User: The target is a cyclase from Mycobacteriaceae, possibly a single domain of it.

Target sequence: MVLDGVVSDTRRSRTIAARQQTIWDVLADFGSLSSWVEGVDHSCVLNHGPDGGALGSTRRVQVGRNTLVERVIEFDPPTTLAYRIEGLPARLRKVTNRWTLRPADPVGAVTVVTLTSTIEIGGNPLARLAELVVGRAMAKRSNTMLAGLAQRLEDKHG

Starting minibinder sequence: MSEKEKKLKAIKERYPDYEGVMLEPDMFILLNENGEVSLLAFKDDGSMIAFEIDDEEIKEKFRKIAEKKRQ

Expert: Every structure and every effect on binding described here is a computational prediction, not a measurement.

User: The starting minibinder is the template for the first trial, D26M/K43H. Its loop residue D26 rests against target P89, while K43, in strand 3, touches target G87 and hydrogen-bonds to the backbone of target T67. What happens?

Expert: Predicted binding is weaker. M26 makes no lasting contact, and H43 hydrogen-bonds to the backbone of target G87 instead of T67. Binder D44 also loses its hold on G87, including a backbone hydrogen bond. Disturbing these backbone contacts may be the cost, though neither substitution can be blamed alone.

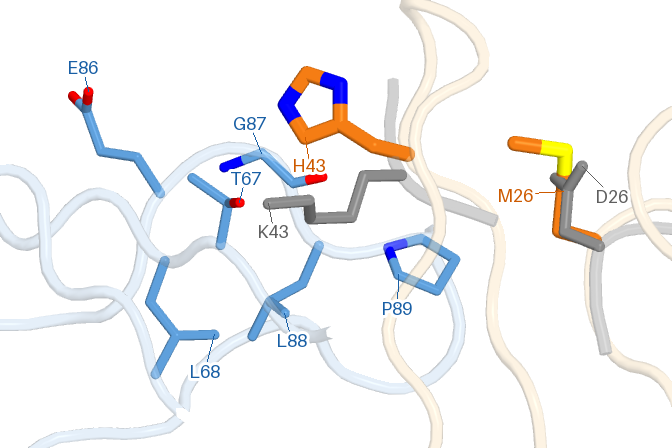
D26M/K43H is shown near target T67, G87 and P89, with old side chains in gray, new ones in orange and target residues in blue. The close-ups each come from a single predicted structure, whose polar contacts are dashed; the text goes by what most predictions agree on, which may be fewer bonds.

User: Binder F51, in strand 4, lies against V134 in a target helix. What does F51R do?

Expert: It makes predicted binding much weaker. The complex has no reliable modelled arrangement, so there are no new contacts to describe. A charged arginine probably suits this nonpolar surface poorly compared with an aromatic ring.

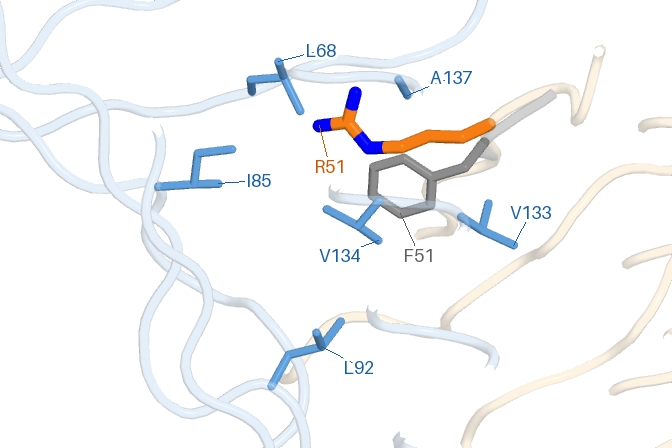
F51R is shown with target L92, V133, V134 and A137.

User: What about M27Q/K43A? Binder M27, in strand 2, touches target R91, and K43 has its contacts with target T67 and G87.

Expert: The pair weakens predicted binding. Q27 only grazes target R91, and A43 hardly reaches G87 and makes no hydrogen bond to T67. Binder I49 also loses contact with target N66. Thinner packing is a plausible cause, but the two effects cannot be separated.

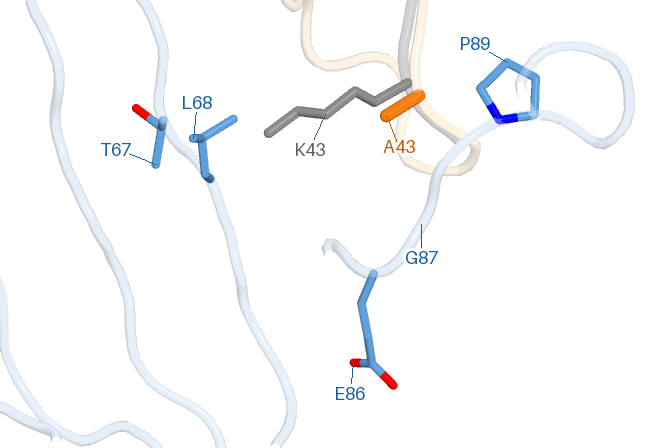
K43A is shown near target T67, G87 and P89.

User: In strand 1, binder E24 touches target R91 and L126 and forms a salt bridge with R91. How does E24K fare?

Expert: Predicted binding is about the same, so the template stays. K24 still touches both residues, although reversing the charge removes the salt bridge. That bridge seems to add little, as is common for charge pairs that compete with water.

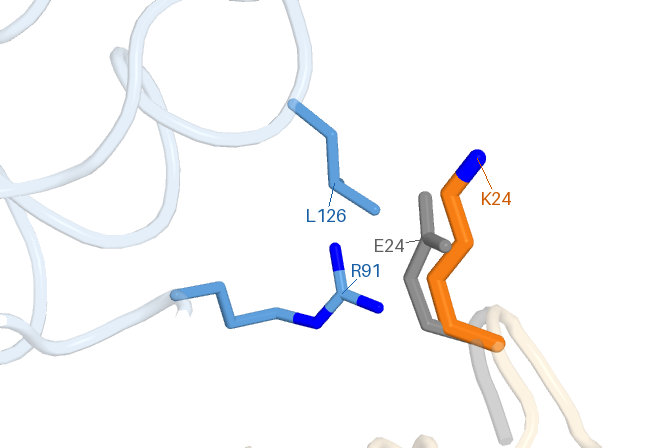
E24K is shown beside target R91 and L126.

User: Next is I49M/I53A. Binder I49, in strand 4, contacts target N66 and L68, and I53, in the following loop, contacts target V133.

Expert: There is little change in predicted binding, and the pair is not kept. M49 and A53 retain the same partners, while binder L39 loses contact with target V133. Both positions appear to tolerate another nonpolar side chain, at least in this combination.

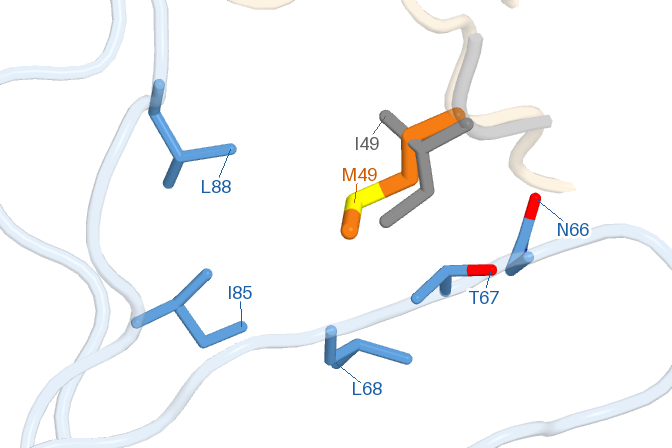
I49M is shown with target N66, L68 and L88.

User: Binder L39, in strand 3, sits against target A130 and V133, and I58, in helix 2, against target L132 and R136. What comes of L39A/I58R?

Expert: Predicted binding is far weaker, and the binder cannot be placed on the target with any certainty. Alanine removes nonpolar bulk, while arginine brings a positive charge close to target R136. Either or both could spoil the fit along the target helix.

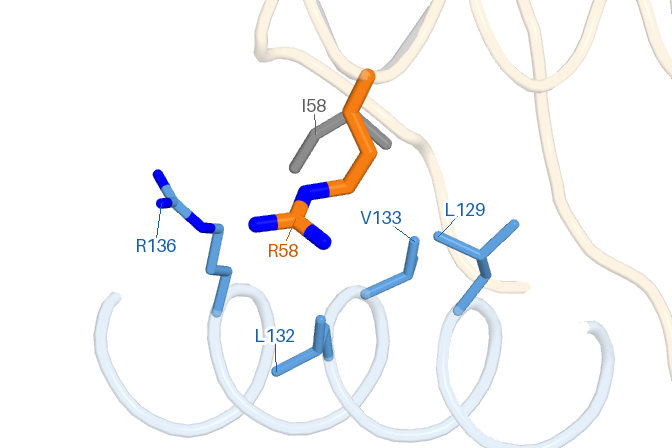
I58R is shown near target L129, L132, V133 and R136.

User: And L39I alone, replacing the same leucine next to target A130 and V133?

Expert: This gives weaker predicted binding. I39 keeps target V133 but loses A130. Isoleucine matches leucine in size but branches closer to the backbone, which suggests that shape matters here as well as nonpolar character.

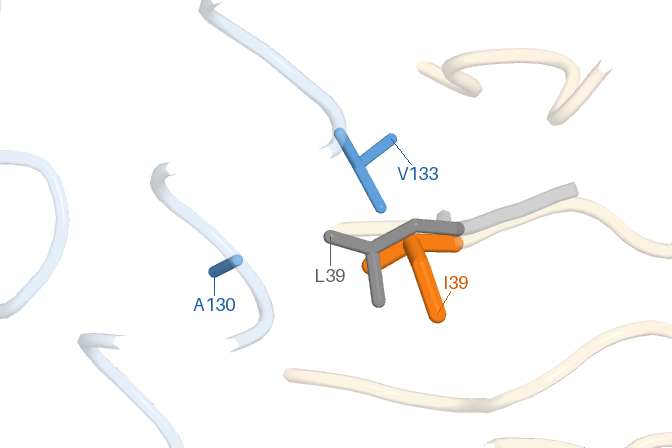
L39I is shown with target A130 and V133.

User: K43F/A50F introduces two aromatic rings. Binder K43 contacts target T67 and G87, and A50, in strand 4, hydrogen-bonds through its backbone to target N66. What is the result?

Expert: Binding is predicted to be weaker. F43 touches target I85, G87 and L88 but lacks the T67 hydrogen bond, while F50 keeps the N66 bond and reaches target R65. Elsewhere, binder F51 gains target V133, and binder E52 forms a salt bridge with R65. However, binder R14, A41 and D44 lose their packing against target R65, P89 and G87, respectively. The rings may win their contacts by displacing more useful ones.

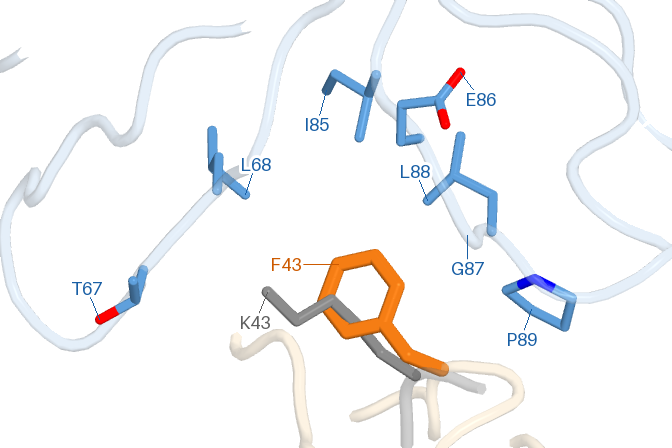
K43F is shown among target T67, I85, G87 and L88.

User: Binder loop residue D55 lies against target R136 and forms a salt bridge with it. What does D55E change?

Expert: Predicted binding holds roughly level, and the template is unchanged. E55 makes the same contact and salt bridge, so the loop seems to accommodate either length of acidic side chain.

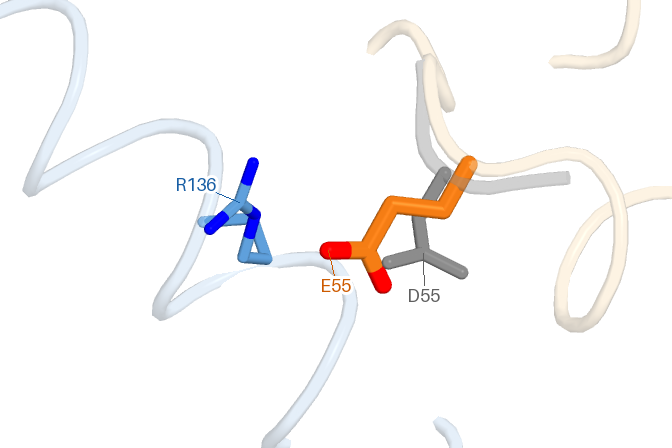
D55E is shown beside target R136.

User: How about F51D/K61I? Binder F51 touches target V134, and K61, in helix 2, touches target L129.

Expert: Predicted binding weakens. D51 trades the V134 contact for a salt bridge with target R141, I61 still touches L129, and binder K43 no longer rests on target G87. K61I may contribute, but together with F51R this suggests that neither charge replaces the ring at position 51.

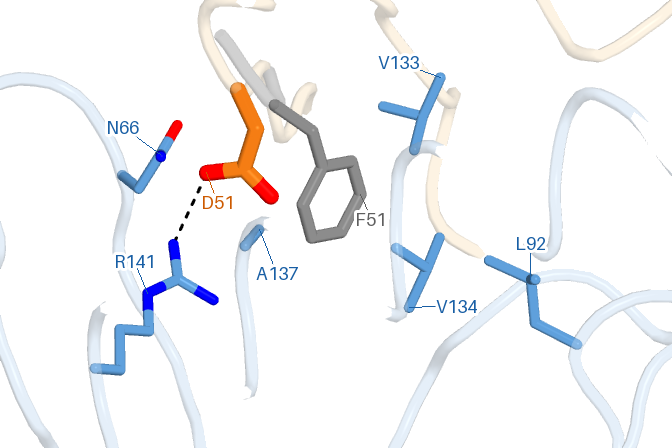
F51D is shown with target L92, V134 and R141.

User: Binder D17 sits in a loop and has no consistent contact with the target. What happens with D17E?

Expert: Predicted binding is stronger, and this variant becomes the template. E17 forms a salt bridge with target R65, which binder R14 and Y15 already touch. Glutamate carries the same charge as aspartate on a chain one carbon longer, so added reach is the likely explanation.

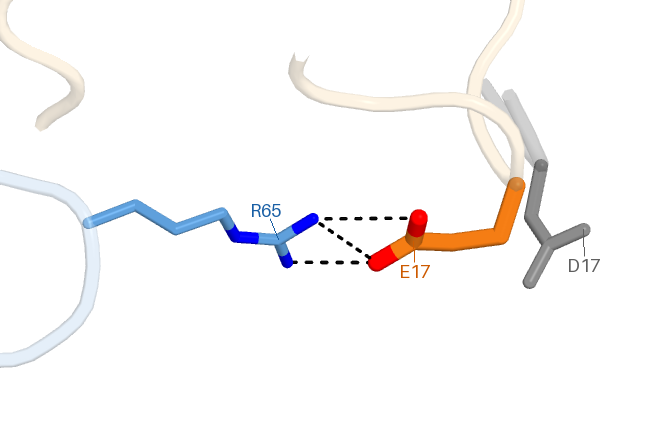
D17E is shown beside target R65.

User: On that template comes L23I/I29V. Binder L23, in strand 1, touches target L126, while I29, in strand 2, has no regular target partner.

Expert: The pair strengthens predicted binding, so both substitutions join the template. I23 still touches L126, and V29 still has no regular partner. Binder F51 gains target V133, while binder D44 stops resting on target G87. A small shift in how the sheet sits is possible, but the contacts do not clearly explain the gain or show which substitution supplies it.

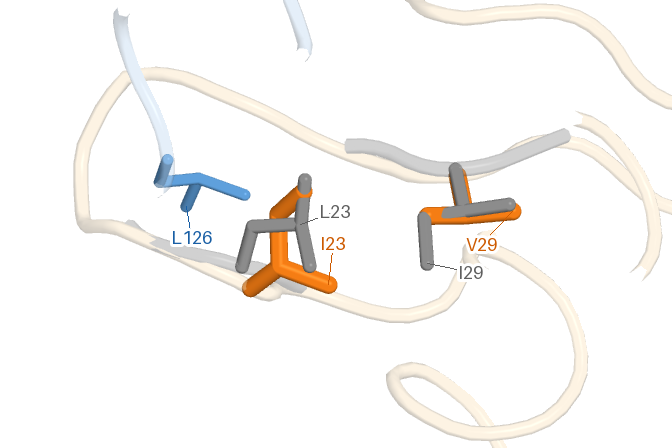
L23I/I29V is shown with target L126.

User: Binder D45, in the loop between strands 3 and 4, makes no lasting target contact. What does D45G do?

Expert: Predicted binding becomes much stronger, and D45G is carried forward. G45 has no lasting contact either, but the interface shifts elsewhere. Binder D26 now touches target R91, and binder L40 meets target A130 and V133. Binder L39 loses A130, I49 loses target L68, and K43 loses its hydrogen bond to target T67.

Glycine allows backbone angles that other residues disfavor, so it may relax the turn and let the sheet settle differently. Removing the charge could also help. The T67 bond, lost in all the earlier K43 variants, appears dispensable in this arrangement.

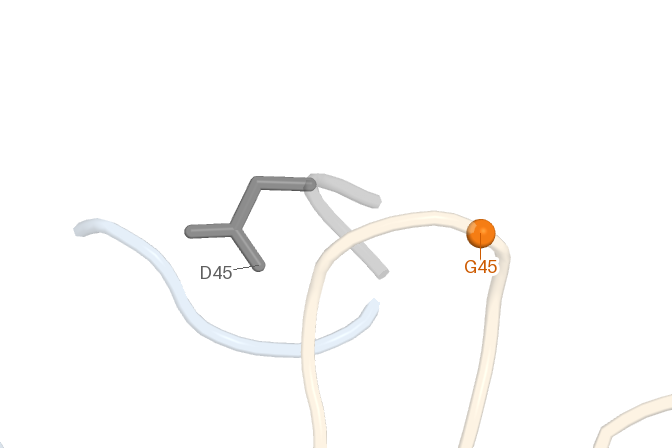
D45G is shown with the old binder laid onto the new pose and no target residue close enough to draw.

User: In the current template, F42 in strand 3 contacts target P89, R91, L92 and V134, and loop residue D54 forms salt bridges with target R136 and K140. What follows from F42W/D54Q?

Expert: Predicted binding barely moves, so neither is kept. W42 retains those partners and adds target A130. Q54 touches R136 without either salt bridge, while binder D55 picks up a bridge to R136. Binder S47 loses target L88, and F51 loses target L92. The gains and losses may offset each other.

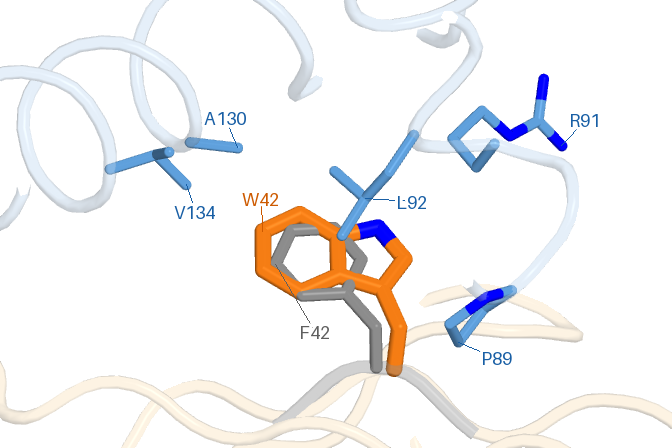
F42W is shown among target P89, R91, L92, A130 and V134.

User: Binder E24, in strand 1, now contacts only target L126. What about E24S?

Expert: It leaves predicted binding about the same, and the template keeps E24. The short serine only brushes target N124 and L126. As with E24K, the side chain here seems to contribute little.

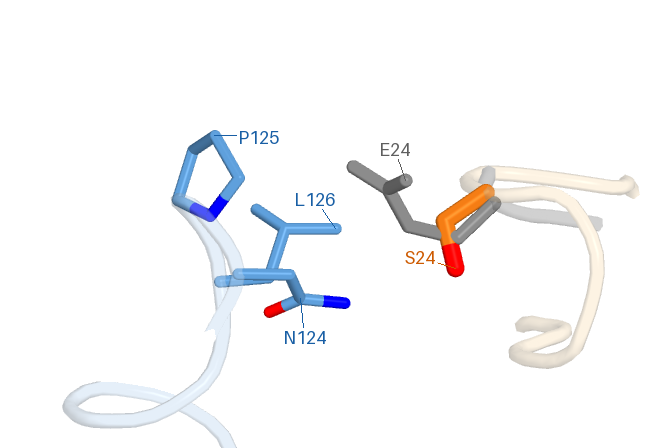
E24S is shown near target N124, P125 and L126.

User: Binder R14, in helix 1, lies against target R65, and each hydrogen-bonds to the other's backbone. How does R14K compare?

Expert: Predicted binding is essentially unchanged, so R14 stays. K14 preserves the packing and the hydrogen bonds, probably because lysine is also a long, positively charged donor and the backbone's role does not need arginine.

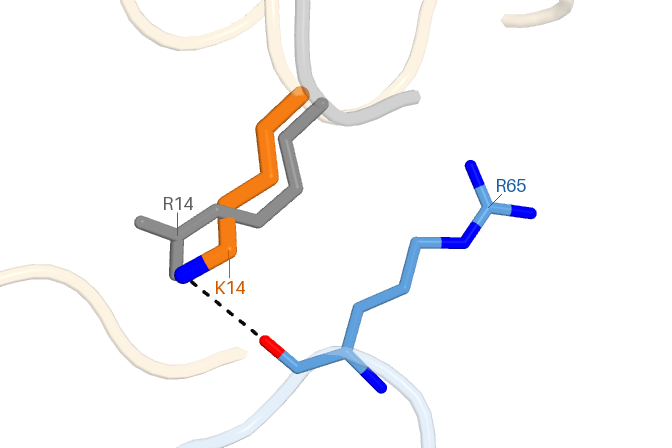
R14K is shown beside target R65.

User: What does D54E do to the binder loop residue that bridges to target R136 and K140?

Expert: There is no appreciable difference in predicted binding, and the template stands. E54 keeps the salt bridge with K140, while binder D55 takes over the one with R136. The neighboring acids appear able to share this role.

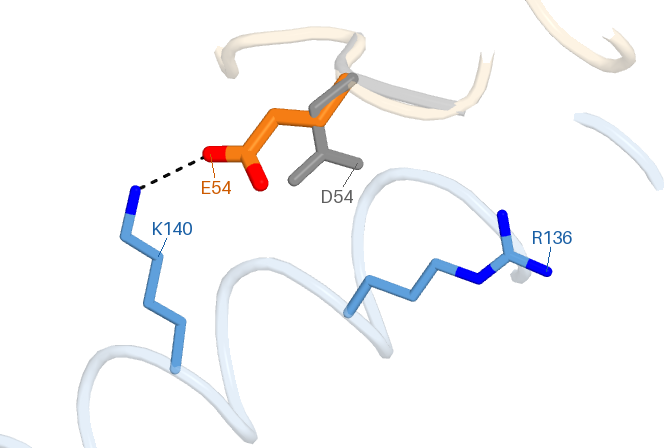
D54E is shown with target R136 and K140.

User: Which design is best overall?

Expert: It is the template carrying D17E/L23I/I29V/D45G. Its predicted binding is much stronger than that of the starting design, and its interface is modelled with confidence.

Final sequence: MSEKEKKLKAIKERYPEYEGVMIEPDMFVLLNENGEVSLLAFKDGGSMIAFEIDDEEIKEKFRKIAEKKRQ

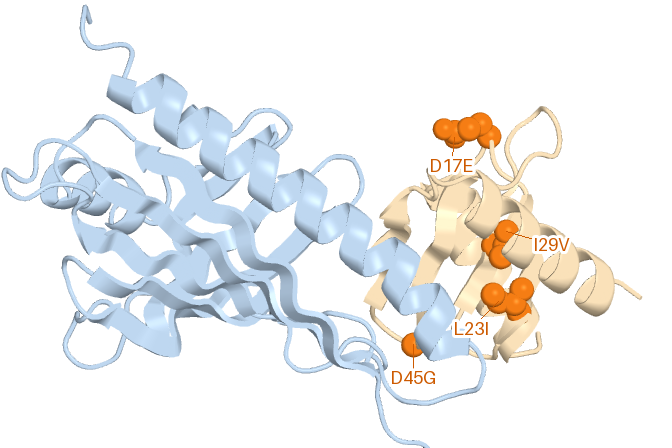
The whole final complex is shown with the target in pale blue, the binder in pale orange and the side chains that differ from the start as orange spheres.

User: What does this target want from a binder?

Expert: The predictions favor a nonpolar face covering the target helix from L126 to A137 and the target loop from L88 to L92. Aromatic binder residues F42 and F51 span the two. Binder I23, M27, L40, I53, I58, F62 and I65 line the helix, and I49 meets the loop, although several of these roles rest on modelled contacts alone.

Around that face, they favor acids that reach the target's basic residues: binder E17 for R65, D26 for R91, and D54 or its neighbor D55 for R136, with position 54 also serving K140. Hydrogen bonds involving backbone atoms tie binder R14, D44, S47 and A50 to target R65, A90, G87 and N66. Glycine at binder position 45 gives the largest predicted gain without a steady contact of its own, and I23 with V29 is favored as a pair. Position 24 is tolerant, and positions 14, 54 and 55 accept the like-charged replacements tried.

The predictions argue against charge at binder position 51 and, in the starting arrangement, against L39I, L39A/I58R and the paired substitutions that replace K43. They also give no reason to add bulk simply to gain contacts, since the larger rings tried here come with lost contacts elsewhere and no stronger predicted binding.